# A minibinder for a DNA gyrase inhibitor, mutant by mutant

The starting design is an 81-residue minibinder, modelled with its first strand paired along a strand of its target and its first helix lying alongside. The target is the DNA gyrase inhibitor of Pectobacterium carotovorum subsp. carotovorum.

Target: MSIRIELAESMEVLSLRVVGPYYEKIPQGFDEILSWAREHHLSIDKSLAFYWDDPSKVEADELRADVAITCKEMPSTLPEDVGIRREVIPGGLYAVTHTIVENGDFAKAWDDFYKAINAQGYCPAGDICYESYLCDGSNGKWDIEIWQSVEAAN

Starting design: SRYSNDIESIVAAMFAAYRILRDVFPDEPDNGEAFRLTYDPEERRITIELIREGETVEFDGEDMLEDMMDFVEELAERRRR

A model of the two together, with the target as the first chain:
Amino acid sequence: MSIRIELAESMEVLSLRVVGPYYEKIPQGFDEILSWAREHHLSIDKSLAFYWDDPSKVEADELRADVAITCKEMPSTLPEDVGIRREVIPGGLYAVTHTIVENGDFAKAWDDFYKAINAQGYCPAGDICYESYLCDGSNGKWDIEIWQSVEAAN
Amino acid sequence: SRYSNDIESIVAAMFAAYRILRDVFPDEPDNGEAFRLTYDPEERRITIELIREGETVEFDGEDMLEDMMDFVEELAERRRR
Repeated sequence: MSIRIELAESMEVLSLRVVGPYYEKIPQGFDEILSWAREHHLSIDKSLAFYWDDPSKVEADELRADVAITCKEMPSTLPEDVGIRREVIPGGLYAVTHTIVENGDFAKAWDDFYKAINAQGYCPAGDICYESYLCDGSNGKWDIEIWQSVEAAN
Repeated sequence: SRYSNDIESIVAAMFAAYRILRDVFPDEPDNGEAFRLTYDPEERRITIELIREGETVEFDGEDMLEDMMDFVEELAERRRR
């Protein structure tokens, strides 16, 4: 798996927390935030999923993630009662890979990605890891980027 | 060379170049990315993309970091004209 190291700008997102099994809650979260964005006539640029818990260490019903979007023009105000928040994703040093995931094998893609990061002399640093979706996955193939905040390994 | 190409030196030089590029191409709220700064560890190559100018510059080899820093410092000098 090939990776690049990118020094990225900070990124404003609109995000919605989901809690529960990722395979179920991520799609449900996207249905919610995308419907909301359409109602508010937002011009969506990127669709992202941020992961905060390790499925091997945290019970499925307690897994935390955020579904998120970027917009060409960010809304100045947000309704308080919908759970959608404006967040700033920190800029800095990231490892990135562009890959196509078939048969839902996201776990293999992440494993290969972390092996490549380590093989190139970097290690995960900070808390940011996410997927950026380049397509909607309707044909069973996910064209994605995988992003992980990193530092030079000691 | 003034720079070694070890990983820590590459990272430090990328941050230094980033700060210069950010000063030359300041953020605008509705304009998206003005530049992109990447390193390919397999090819051992740094790329600077100047998105609004449509220019891409690559740096590699023994003088990679020195050549990158010279380039971004020249950009900063040009802006002052």

The binder's Leu37 and Tyr39 form backbone hydrogen bonds with target Leu7 and Ile5, respectively. Its helix covers target Leu7, Leu93 and Tyr122 and reaches Glu9. All structures and binding outcomes here are computer predictions, not measurements. Each mutant is made from, and compared with, the best design so far, called the template.

## 1. What does Ile7→Trp do?

It is predicted to be tolerated, and the template stays. Ile7, in the binder's first helix, rests against target Gly121, Tyr122 and Ala152. With tryptophan the binder docks differently, and the ring meets target Tyr133, Trp142, Asp143 and Ile144. The tie therefore does not show that tryptophan fits the original site.

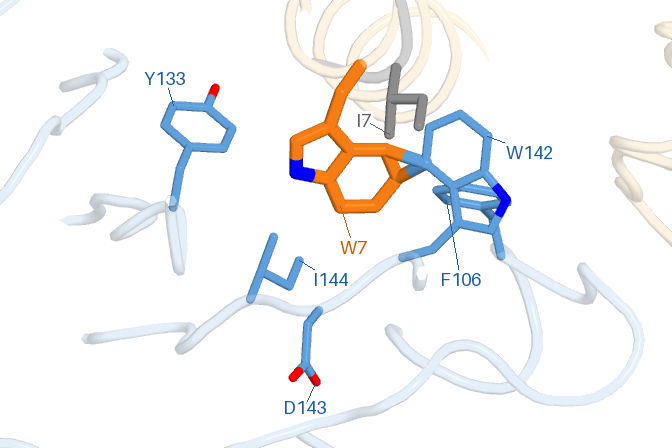
Ile7→Trp near target Tyr133 and Trp142, with the old binder overlaid on the new pose, the old side chain gray, the new one orange and target residues blue. Each close-up shows one of several predicted models, with close polar atoms joined by dashes; the text follows the consensus of the predictions, so the two can differ.

## 2. How does Phe15→Tyr/Leu37→Ile fare?

It ranks better and becomes the template. Helix position 15 gains a hydroxyl and stays against target Leu7. Strand position 37 keeps its backbone bond to that leucine but stops packing against it, and binder Tyr18 loses its hydrogen bond to target Glu9. The contacts do not explain the gain. Beta-branched isoleucine may suit the strand, but neither mutation is tested alone.

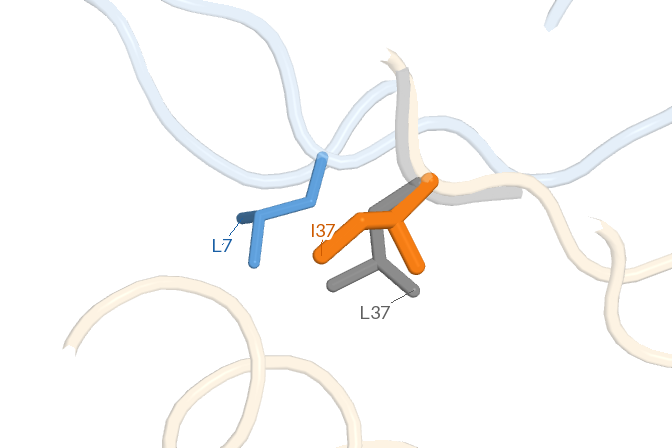
Leu37→Ile beside target Leu7.

## 3. Does Glu42→Leu make a difference?

Predicted affinity is about unchanged, so glutamate stays. This loop position trades a hydrogen bond with target Ser2 for packing against Ser2 and Gln120. Elsewhere, binder Glu8 gains a hydrogen bond to target Asn154, while binder Asp30 nears the like-charged target Glu12. These changes may cancel out.

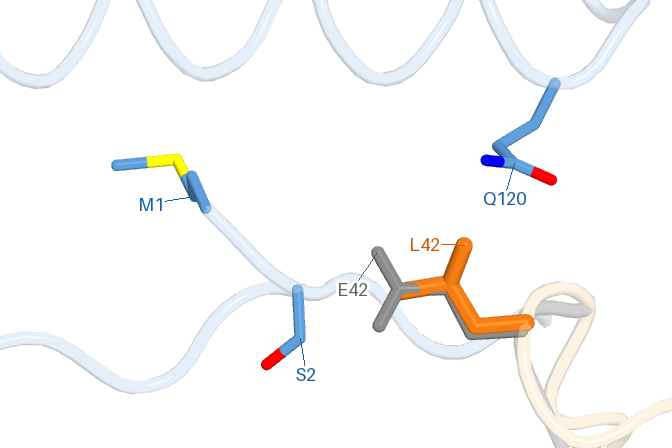
Glu42→Leu with target Met1, Ser2 and Gln120.

## 4. What follows from Tyr15→Met?

Predicted affinity decreases sharply, and the mutant is dropped. Methionine still touches target Leu7, but its helix neighbour Met14 no longer does, and binder Asp30 approaches the negative target Glu12. A rigid aromatic ring may seat the helix on this hydrophobic patch better than a flexible chain can.

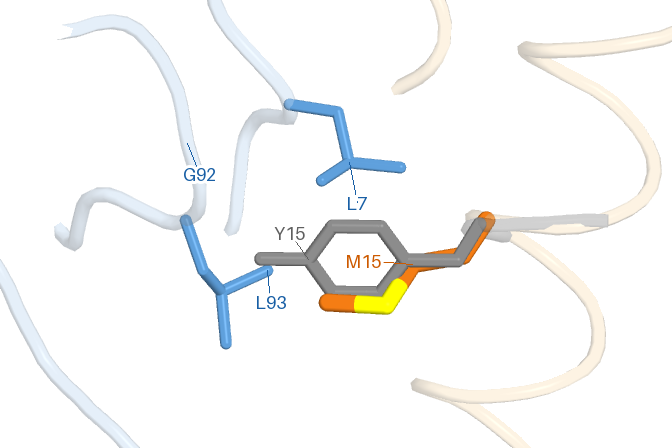
Tyr15→Met with target Leu7, Gly92 and Leu93.

## 5. What happens with Ile7→Pro?

This mutation is predicted to improve binding and joins the template. Proline keeps the contacts with target Gly121 and Tyr122 while giving up Ala152, and binder Tyr18 regains its hydrogen bond to target Glu9. Proline is often accommodated near the start of a helix, where its compact ring may steady the backbone.

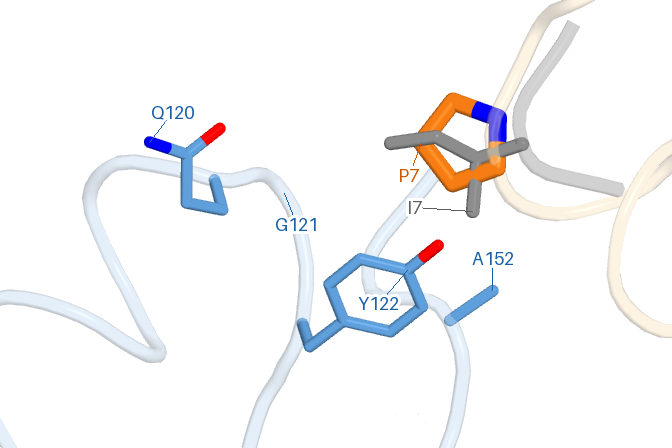
Ile7→Pro with target Gln120, Gly121, Tyr122 and Ala152.

## 6. Where does Val11→Ala/Ile37→Leu/Tyr39→Phe rank?

It ranks worse than the template and is set aside. In the helix, alanine barely reaches target Leu93, which valine covers. In the strand, both positions keep their backbone bonds, Leu37 packs against target Leu7 again, and Phe39 stays on target Ile5. Thinner helix packing or the loss of a strand-favoring isoleucine could contribute, but this mutant cannot separate them.

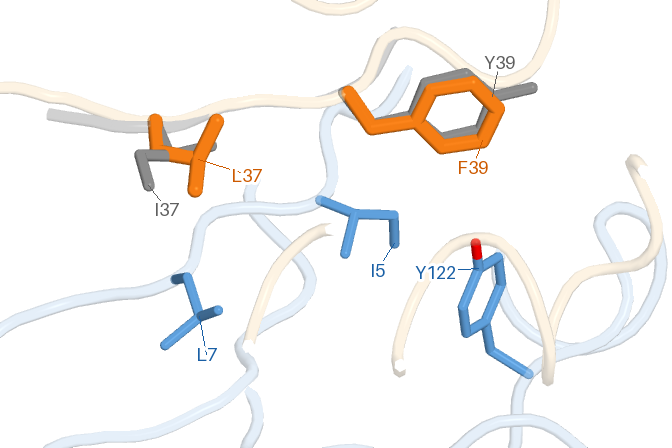
Ile37→Leu/Tyr39→Phe with target Ile5, Leu7 and Tyr122.

## 7. What is the effect of Glu8→Thr/Asn31→Arg/Glu42→Trp?

The combination is predicted to impair binding and is not kept. Helix position 8 exchanges packing against target Ala152 for a hydrogen bond to the Asn154 backbone. In the binder's loops, Arg31 loses asparagine's faint contact with target Glu12, and Trp42 gives up the bond to target Ser2 to graze Gln120. The salt bridge from binder Arg22 to target Glu9 also disappears. The larger side chains seem to return little for these losses.

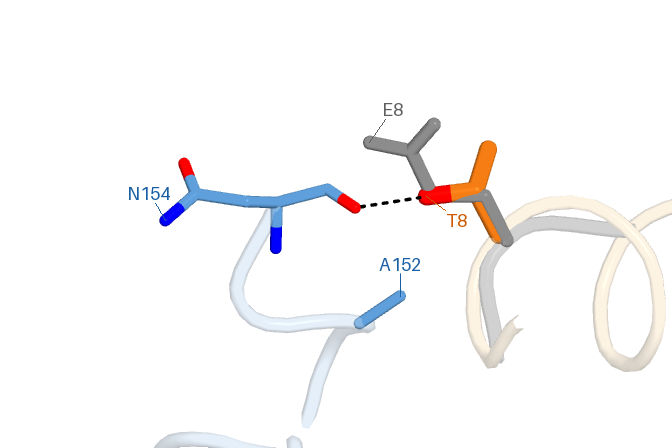
Glu8→Thr with target Ala152 and Asn154.

## 8. How does Ile10→Val/Tyr39→Phe compare?

It probably ranks worse, so the template stands. Shortening helix residue 10 removes a glancing contact with target Tyr122, while Phe39 holds target Ile5 as tyrosine does. Binder Tyr18 and Arg22 both let go of target Glu9, which may outweigh a new salt bridge from binder Glu33 to target Lys46.

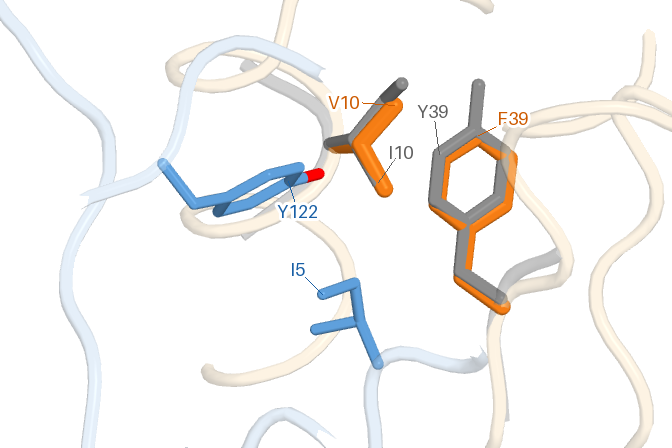
Ile10→Val/Tyr39→Phe with target Ile5 and Tyr122.

## 9. What does Pro7→Phe do?

The mutant is expected to be a much weaker binder, and proline stays. Phenylalanine touches target Tyr122 and Ala153 but leaves Gly121. Binder Glu8, Val11 and Tyr15 pick up contacts with target Ala152 or Ala153, suggesting that the bulky ring changes how the helix meets the target's tail.

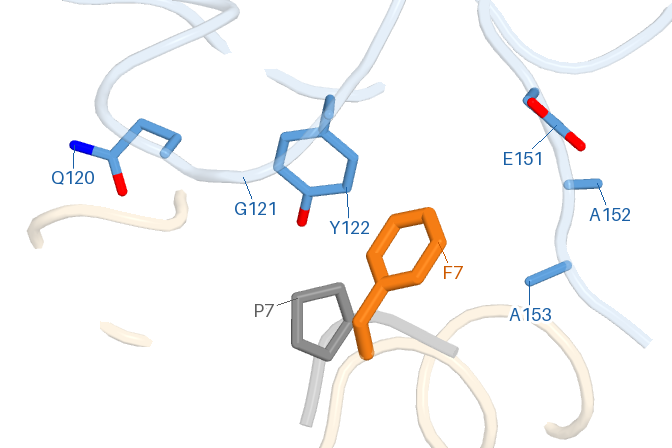
Pro7→Phe with target Gly121, Tyr122, Ala152 and Ala153.

## 10. What comes of Glu8→Arg?

It is predicted to be severely damaging and is discarded. Glutamate at this helix position lies against target Ala152. With arginine the binder sits in another orientation, contacting target Pro27 and Phe30 and forming a salt bridge with Asp31. Reversing the charge may disfavor the original arrangement, and a new salt bridge need not mean a better interface.

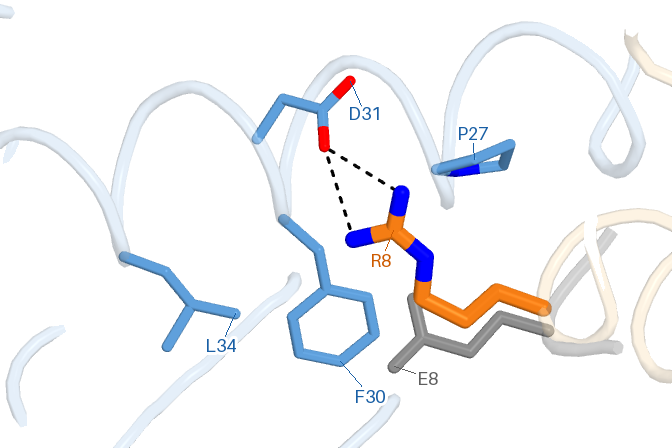
Glu8→Arg near target Pro27, Phe30 and Asp31, with the old binder overlaid on the new pose.

## 11. Does Asn31→Asp/Tyr39→Phe change the ranking?

The pair ranks about level with the template and is not adopted. Loop residue 31 goes from brushing target Glu12 to a salt bridge with target Lys72, and Phe39 preserves the strand contacts with target Ile5. Binder Tyr18 loses its hold on target Glu9, possibly offsetting the new charge pair.

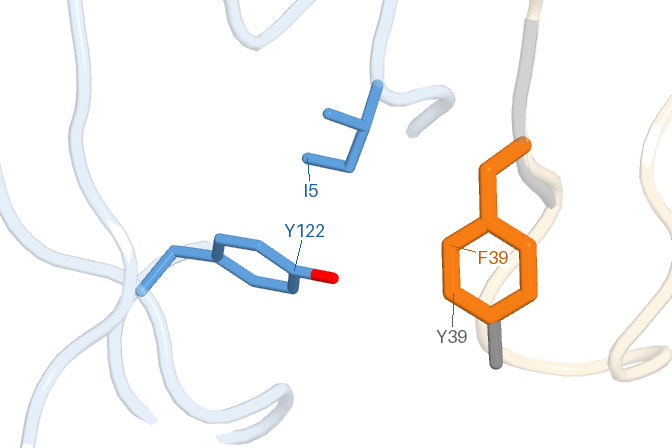
Tyr39→Phe beside target Ile5 and Tyr122.

## 12. How does Val11→Ala/Thr56→Glu fare?

These mutations are predicted to be tolerated, leaving the template as it is. Position 56, in the third strand, has no lasting target contact either way. Ala11 again largely releases target Leu93, whose backbone gains a hydrogen bond from binder Tyr15. Valine thus seems dispensable here, so its loss alone is unlikely to explain mutant 6.

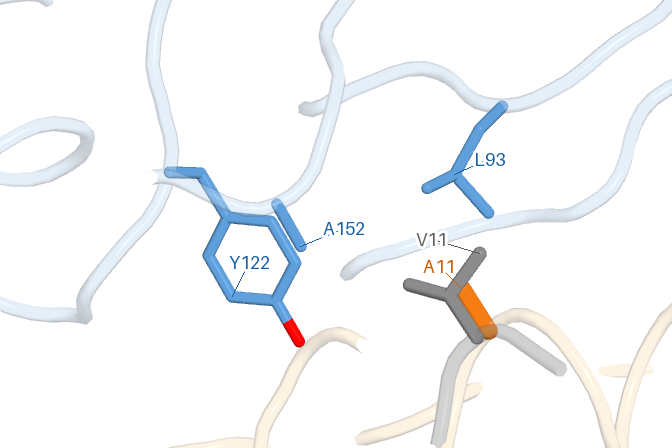
Val11→Ala with target Leu93, Tyr122 and Ala152.

## 13. What happens with Tyr39→Met?

Predicted affinity holds about steady, and the template keeps tyrosine. Methionine retains the backbone bond and packing with target Ile5 and also reaches Tyr122, though binder Tyr18 parts from target Glu9. This strand position appears to accept a sizeable hydrophobic side chain with or without a ring.

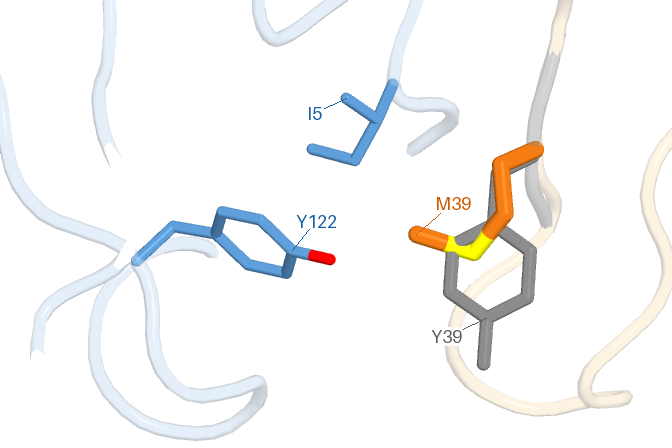
Tyr39→Met with target Ile5 and Tyr122.

## 14. What is the effect of Tyr18→Gln/Thr38→Ile/Tyr39→Phe?

Together they are predicted to be advantageous, and the mutant becomes the template. In the helix, Gln18 keeps the contact with target Leu7 and the hydrogen bond to Glu9, without tyrosine's packing against that glutamate. In the strand, Ile38 lies against target Arg4 and Glu6 as threonine does, and Phe39 stays paired with target Ile5.

Such similar contacts leave the gain unexplained. Glutamine's amide may suit the polar edge of the patch, and isoleucine may better cover the nonpolar stems of the charged target residues, but no single mutation can be credited.

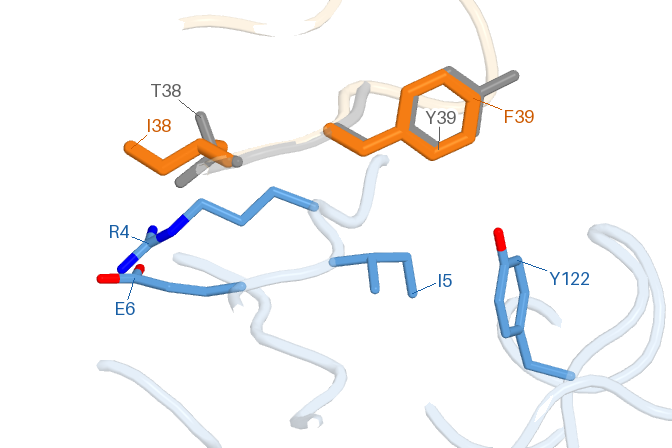
Thr38→Ile/Tyr39→Phe with target Arg4, Ile5, Glu6 and Tyr122.

## The resulting design

Mutant 14 is the best overall and ranks far better than the start. It carries Ile7→Pro/Phe15→Tyr/Tyr18→Gln/Leu37→Ile/Thr38→Ile/Tyr39→Phe.

Final design: SRYSNDPESIVAAMYAAQRILRDVFPDEPDNGEAFRIIFDPEERRITIELIREGETVEFDGEDMLEDMMDFVEELAERRRR

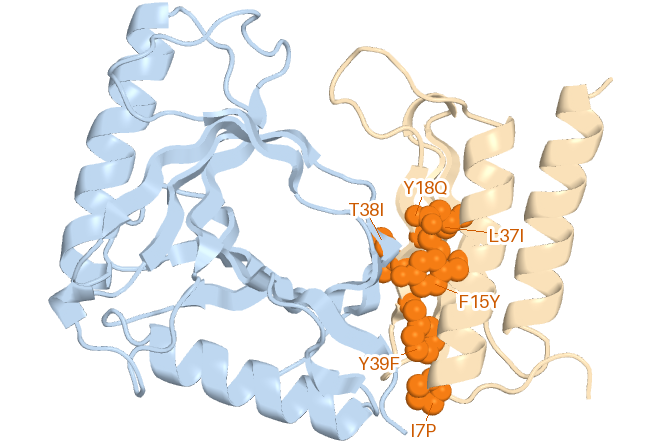
The final complex, with the target pale blue, the binder pale orange and side chains that differ from the start as orange spheres.

## What does this target want from a binder?

The predictions favor a strand whose positions 37 and 39 pair with the backbone of target Leu7 and Ile5. The best design has beta-branched isoleucines at 37 and 38, although neither is tested alone, and position 39 accepts tyrosine, phenylalanine or methionine.

On the binder's helix, they favor compact proline at 7 against target Gly121 and Tyr122, and an aromatic ring at 15, beside Met14, over target Leu7. A hydrogen-bond donor at 18 and arginine at 22 complement target Glu9. Binder positions 11 and 42 seem more forgiving.

The predictions argue most clearly against methionine at 15, phenylalanine in place of proline at 7, and arginine at 8. Extra contacts alone are a poor guide, since several mutants gain them without ranking better.